The target is a DUF6907 domain-containing protein from Actinacidiphila glaucinigra.

Target sequence: MTGRRIVRLETVDAGEITFECPLWCTVPHTPGVNTYSDEIVHYDAGVYVGPEATRESSMAVARAWQPFGDPEQTTPYLSVDITLTVYVGTAEKLEQAAATLEAFAAEMRALAPKLTELQEEER

Starting nanobody (VHH), numbered sequentially: QVQLQESGGGLVQAGSSLRLACAATGSVFRLLSAGWYRQAPGKQRGMVAIIRNDGRIRYADSVKGRFTISRDNAKNTVYLQMNSLKPEDTATYYCHALGVDADDPDRGWYDYWGQGTQVTVSS

Computed backbone of the complex, before any changes:
Amino acid sequence: MTGRRIVRLETVDAGEITFECPLWCTVPHTPGVNTYSDEIVHYDAGVYVGPEATRESSMAVARAWQPFGDPEQTTPYLSVDITLTVYVGTAEKLEQAAATLEAFAAEMRALAPKLTELQEEER
Amino acid sequence: QVQLQESGGGLVQAGSSLRLACAATGSVFRLLSAGWYRQAPGKQRGMVAIIRNDGRIRYADSVKGRFTISRDNAKNTVYLQMNSLKPEDTATYYCHALGVDADDPDRGWYDYWGQGTQVTVSS
Repeated sequence: MTGRRIVRLETVDAGEITFECPLWCTVPHTPGVNTYSDEIVHYDAGVYVGPEATRESSMAVARAWQPFGDPEQTTPYLSVDITLTVYVGTAEKLEQAAATLEAFAAEMRALAPKLTELQEEER
Repeated sequence: QVQLQESGGGLVQAGSSLRLACAATGSVFRLLSAGWYRQAPGKQRGMVAIIRNDGRIRYADSVKGRFTISRDNAKNTVYLQMNSLKPEDTATYYCHALGVDADDPDRGWYDYWGQGTQVTVSS
């Protein structure tokens, strides 16, 4: 409990809400911005995983939690964003893209223990 | 450094349409939300439209059905299509984004604001 941010926000739909951020949350929760209760969300900054990220190819993973939102998000979860854009001029480009997708799939499967750990930490 | 630049404002007659664009320069790692706020003289800055990274969209009641927010991730650009403009829509329109700079991810999430673009709707 020590070191967690306590935030008070005025909301349009629920009046003033007070909440405690998880230690990993870096969202500023700025007053006057995203002021509906179901817009309150916690995120860490996230990390790239898998092959070296580029503008056209990346997989990013972050811890997330929306305690006042939809039921499936009121337990901490992992947010995964994948980008892959391929300009295919050779068969080698197709093979490179396929290898990248295989690497992303392996990273996705490796996330299962991290999800379990995240959900146990927030209990 | 991530910077936001608005464009597309101007002076139009009531009933006209305008399309605002907010382009992010720099390398955005993650974007949690982006949106449009407006401020008329003597008024507080108010939300117009927000789009979140999970695709959820919210509009102020005064613009619902007339304005549409959309996002082009490939261009790091958020748009506001404003149809059936009214004199009451006259304001400075500000772009806001909550995001993480790819060149400085250790700082975490930041609120970015554009400098504003003027929309004036005459009778």

All structures and binding outcomes here are computed predictions, not measurements.

## Trial 1: R30Q

After R30Q in CDR1, the binder is predicted to lose affinity relative to the starting design. R30 grazes the target's A45, A60, A62 and D81, whereas glutamine settles against A60 alone. Arginine's reach or charge may matter, though such light contacts leave the cause uncertain.

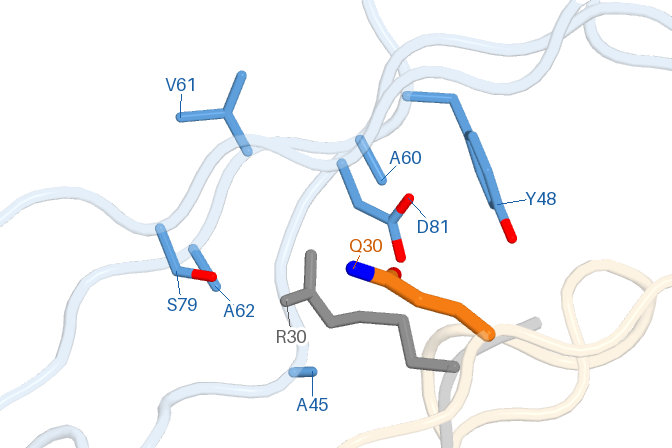
R30Q near target A45, A60, A62 and D81, with the old side chain gray, the new one orange and target residues blue. Dashes in these pictures mark polar contacts in a single prediction; the text follows the consensus of the predictions, so the two can differ.

## Trial 2: D106S

Think of D106S as a neutral substitution for predicted binding. Neither aspartate nor serine at this CDR3 position keeps a lasting contact with the target. The incumbent, the best design so far, is still the starting one.

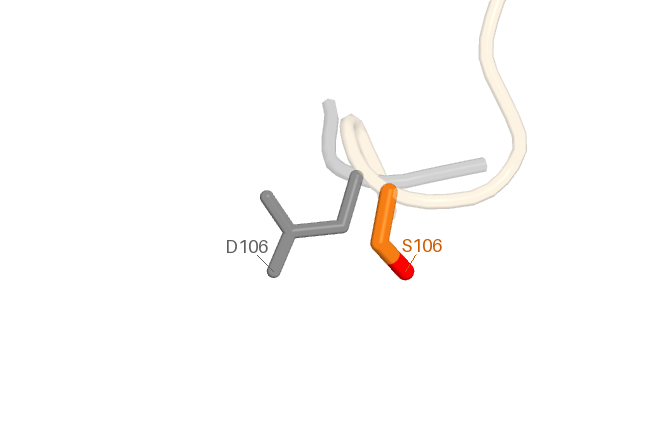
D106S, with no target residue close enough to draw.

## Trial 3: R56I

With R56I in place, the binder is expected to bind the target worse. In CDR2, R56 forms a salt bridge with target D70 and a hydrogen bond with Q73. Isoleucine can make neither and only brushes Q73, so it probably suits this polar patch poorly. R56 stays.

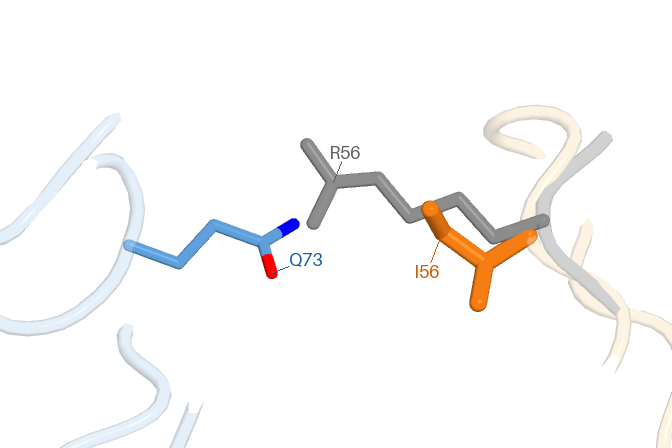
R56I near target Q73, with the old binder laid onto the new pose.

## Trial 4: Y110D

Predicted binding under Y110D is improved. Y110, in CDR3, has no persistent target contact, and aspartate only skims the target's P28, which does little to explain the gain. The substitution enters the incumbent.

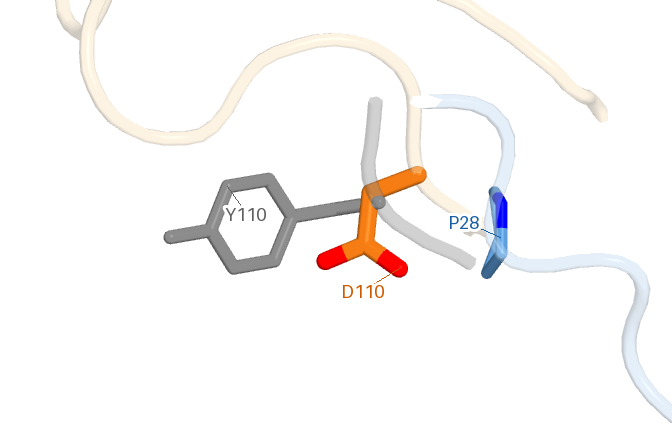
Y110D near target P28.

## Trial 5: W109V

After W109V in CDR3, the model shows a gain in affinity over the incumbent. Valine keeps the backbone hydrogen bond to target T26 and the packing against V27 and Y43, giving up tryptophan's hydrogen bond to the D44 backbone. Elsewhere, the backbones of binder A24 and S27 now bond to target R55, and binder V100 meets target A45. The smaller side chain may let the loops seat better. V109 is carried forward.

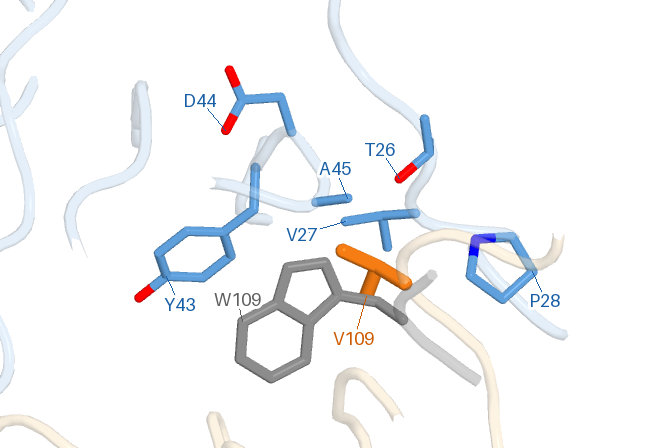
W109V among target T26, V27, Y43 and D44.

## Trial 6: S27Y/V100W

Think of S27Y/V100W as a downgrade to predicted binding. In CDR1, Y27 leans on target R55 in place of serine's backbone hydrogen bond. In CDR3, W100 lies against target G46 and A60, where valine met A45. Binder A24 also loses its bond to R55, and binder V28 leaves target Y48 and T54. The added bulk may displace CDR1, but neither substitution can be singled out. Both are dropped.

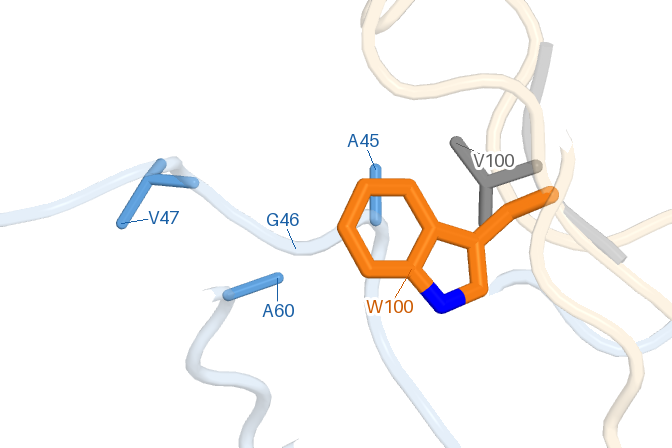
V100W near target A45, G46 and A60.

## Trial 7: R58Y/D111S

With R58Y/D111S in place, the binder is expected to bind far worse. Tyrosine in CDR2 still contacts target Y36, D38 and E39 and bonds to the D38 backbone, but it cannot reproduce arginine's salt bridges to D38 and E39. In CDR3, serine loses aspartate's hydrogen bond to target T30. The binder's backbone bonds to target R55 also disappear. Either substitution could drive the loss, and neither is kept.

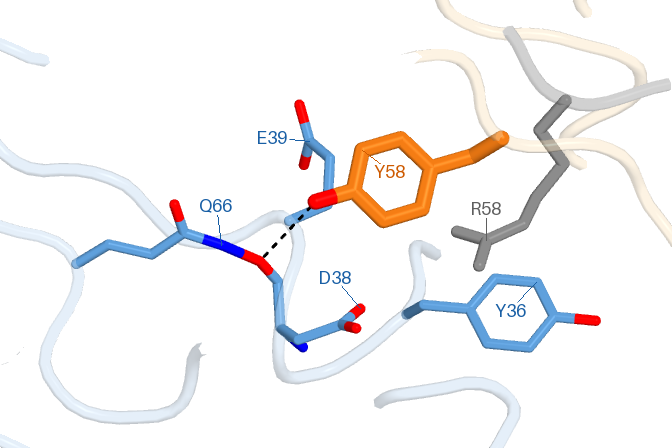
R58Y beside target Y36, D38 and E39.

## Trial 8: R56H

Predicted binding under R56H is roughly preserved. The salt bridge to target D70 goes, but histidine rests against E39 and hydrogen-bonds to it, while binder I50 and R52 pick up target E39 and V41. Set beside R56I, this suggests that position 56 needs a polar partner, though not necessarily D70. The incumbent keeps arginine.

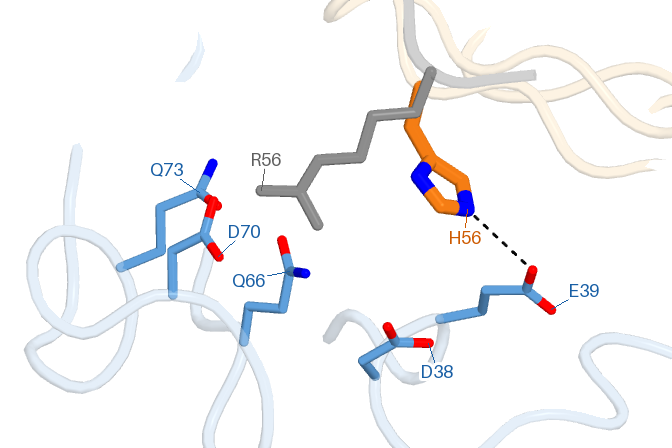
R56H among target E39, D70 and Q73.

## Trial 9: V28I/L32Y

After V28I/L32Y in CDR1, the binder is predicted to gain affinity over the incumbent. I28 retains valine's contact with target T54 and trades Y48 for A53. Y32 keeps leucine's contact with target Y43, reaches A62 and hydrogen-bonds to the D44 backbone, which leucine's side chain cannot do. Binder N53 gains a bond to target S79, and binder L98 and V109 gain contacts with target Y43 and D44 respectively, although binder A24 lets go of R55. The credit cannot be divided, and both substitutions are carried forward.

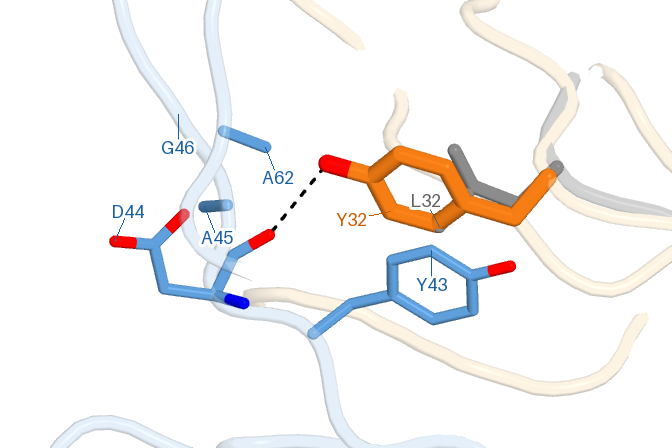
L32Y beside target Y43, D44 and A62.

## Trial 10: R30Y

Think of R30Y as a downgrade to modelled binding. In the current incumbent, R30 hydrogen-bonds to the target's A45 backbone and to Y48, and lies against Y48 and A60. Tyrosine contacts A60 and D81 but makes none of those bonds, which likely explains the loss. R30 stays.

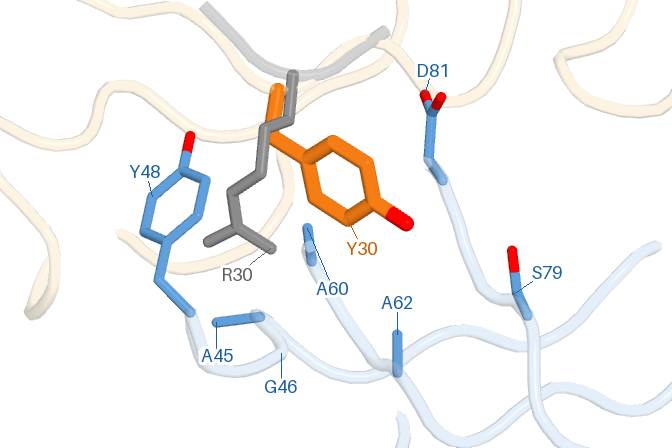
R30Y among target A45, Y48, A60 and D81.

## Trial 11: L31I

With L31I in place, the binder is expected to bind about the same. L31, in CDR1, only grazes target D81, and isoleucine holds no lasting contact, so little seems to be at stake. Leucine is retained.

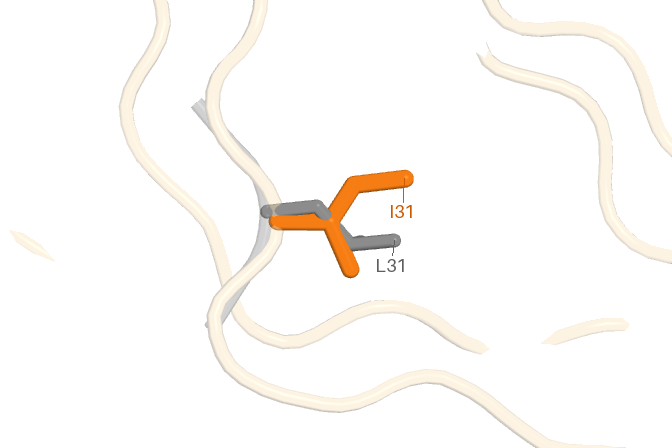
L31I, with no target residue near enough to appear.

## Trial 12: L98D

Predicted binding under L98D is severely impaired. L98, in CDR3, nestles against target V27 and Y43, while aspartate makes no sustained contact. Binder V109 also loses target Y43 and D44, despite a new bond from binder N53 to Y43. A short, charged side chain probably cannot cover this hydrophobic patch. L98 stays.

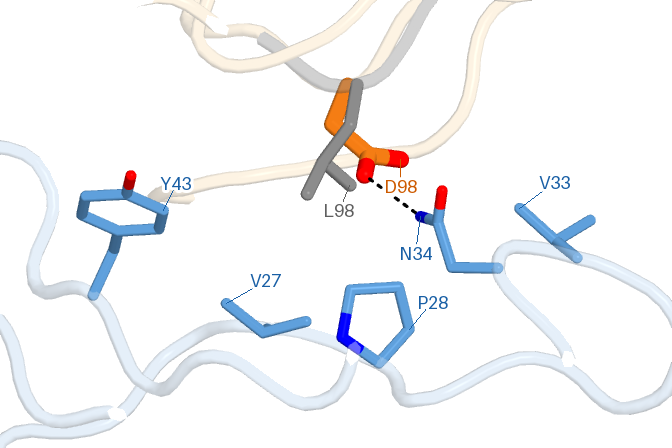
L98D near target V27 and Y43.

## Trial 13: R30G

After R30G, the model shows a large loss in affinity relative to the incumbent. Without a side chain, position 30 gives up its contacts with target A45, Y48 and A60. Binder Y32 gains a bond to the A45 backbone, evidently too little to compensate, and glycine may also loosen CDR1. The substitution is discarded.

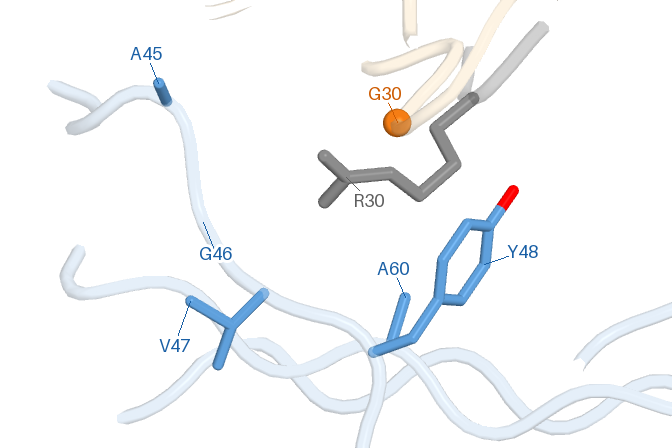
R30G near target A45, Y48 and A60.

## Trial 14: R30F

Think of R30F as a downgrade to predicted binding. Phenylalanine sits against target A60 and A62 but cannot hydrogen-bond to A45 or Y48. Glutamine, tyrosine and phenylalanine all touch A60 and cost less than glycine, suggesting that packing helps but arginine's long, polar reach adds more. R30 remains.

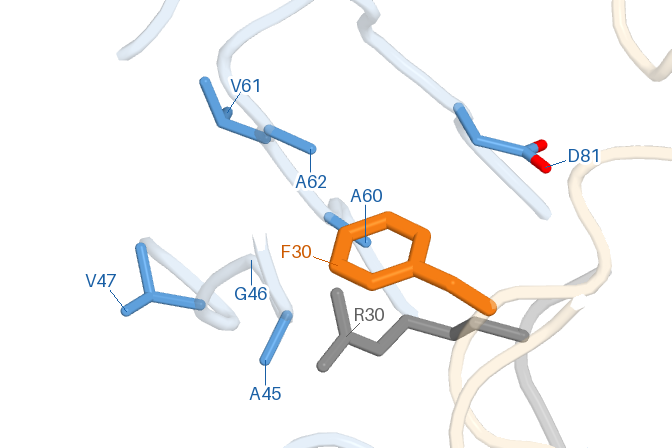
R30F beside target A45, A60 and A62.

## Trial 15: L98R/V109A

With L98R/V109A in CDR3, the binder is expected to bind worse. R98 still lies against target V27 and Y43, presumably through its aliphatic stem. A109 keeps the backbone bond to target T26, but its packing shrinks to Y43 alone. The binder's framework gains contacts with target G32 and N34, while its R58 loses the salt bridge to E39 and its D111 the bond to T30. The effects cannot be separated, and the incumbent stands.

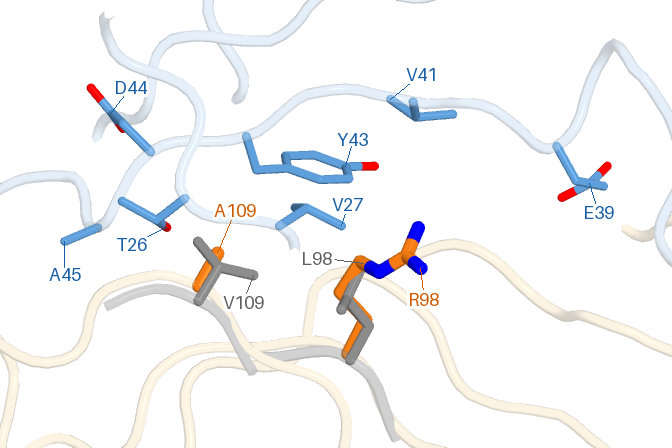
L98R/V109A near target T26, V27, Y43 and D44.

## Trial 16: Y32L/G108I

Predicted binding under Y32L/G108I is strongly impaired. Leucine at 32 keeps target Y43 but loses A62 and the bond to the D44 backbone. In CDR3, I108 presses against target T26, V27, Y43, D44 and A45, where glycine only skimmed T26 and A45. The binder shifts on the target, its R58 losing Y36 and the E39 salt bridge, and its L98 losing V27. New local packing may come at the expense of the wider fit, though the lost tyrosine could also be responsible. Neither substitution is kept.

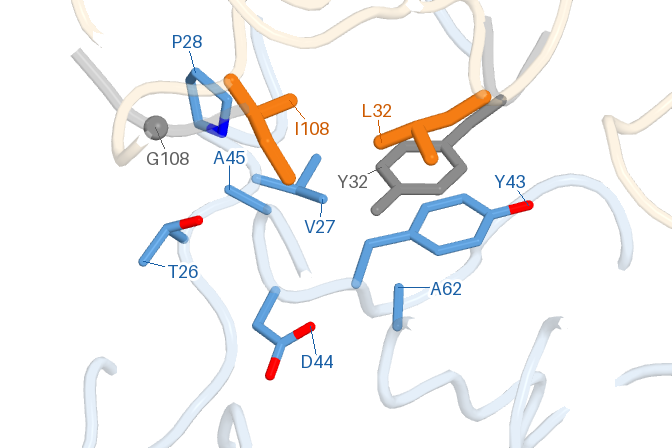
Y32L/G108I among target T26, V27, Y43, D44, A45 and A62.

## Trial 17: Y32M/V109Y

After Y32M/V109Y, the binder is predicted to lose much affinity relative to the incumbent. Methionine holds only target Y43, giving up A62 and the D44 backbone bond. Y109 keeps the backbone bond to target T26 and contacts with V27 and Y43, but no longer packs against T26 or D44. Binder R52, N53 and L98 lose target Q66, S79 and V27 respectively. The result fits the earlier preference for valine over a large ring at 109, but Y32M may contribute too. Both are dropped.

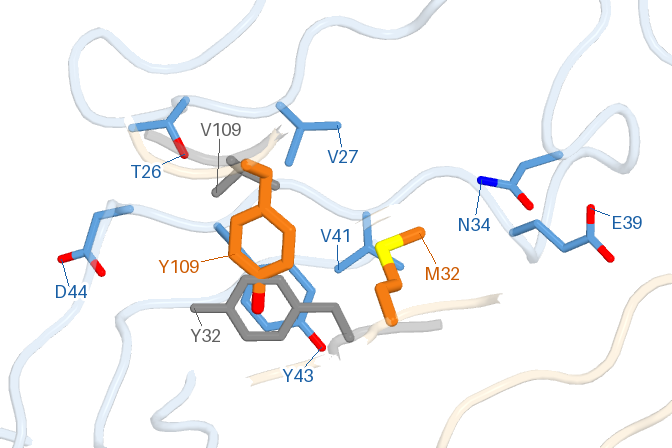
Y32M/V109Y near target T26, V27, Y43 and D44.

## Trial 18: D111W

Think of D111W as a major downgrade to predicted binding. Tryptophan rests against target P28 but forfeits aspartate's hydrogen bond to T30, and binder N53 gains a bond to target Y43. Serine at 111 also lacked the T30 bond, so a small acceptor able to reach T30 appears valuable. D111 stays.

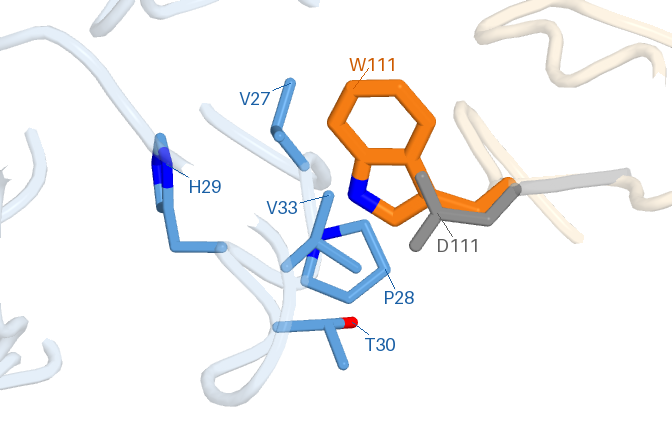
D111W beside target P28 and T30.

## Final design

The best design carries V28I/L32Y/W109V/Y110D. It is predicted to bind far better than the starting nanobody, and its interface is modelled with confidence.

Final sequence: QVQLQESGGGLVQAGSSLRLACAATGSIFRLYSAGWYRQAPGKQRGMVAIIRNDGRIRYADSVKGRFTISRDNAKNTVYLQMNSLKPEDTATYYCHALGVDADDPDRGVDDYWGQGTQVTVSS

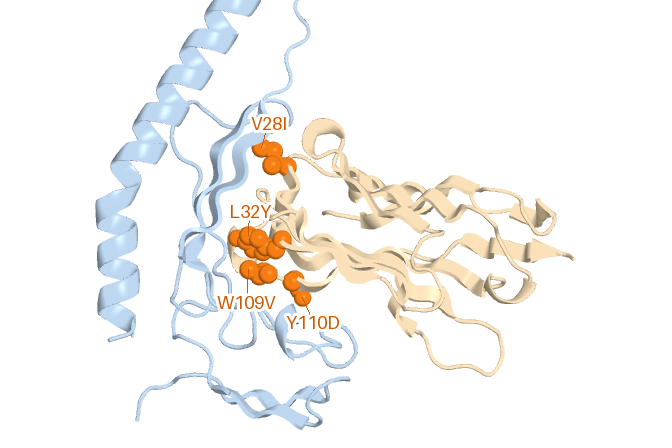
The final complex, with the target pale blue, the binder pale orange and side chains that differ from the start as orange spheres.

## What the target wants

The predictions favor compact hydrophobic side chains against the target's V27 and Y43, supplied by binder L98 and V109. In CDR1 they favor arginine at 30, bonding to target Y48 and the A45 backbone, and the I28/Y32 pair, with the tyrosine spanning target Y43, D44 and A62.

Around these, the models favor polar partners: binder D111 for target T30, and arginine or histidine at 56. Binder R58 complements the acidic D38 and E39, though it was never changed alone. Binder R52, N53 and D54 add hydrogen bonds that no substitution tested directly. Aspartate is preferred to tyrosine at 110 for unclear reasons, while positions 31 and 106 tolerate the changes tried.

The predictions argue against aspartate at 98, isoleucine at 56, large rings at 109 or 111, and glutamine, aromatics or glycine at 30. Added bulk at 27, 100 and 108 is also suspect, although it was tried only in combinations.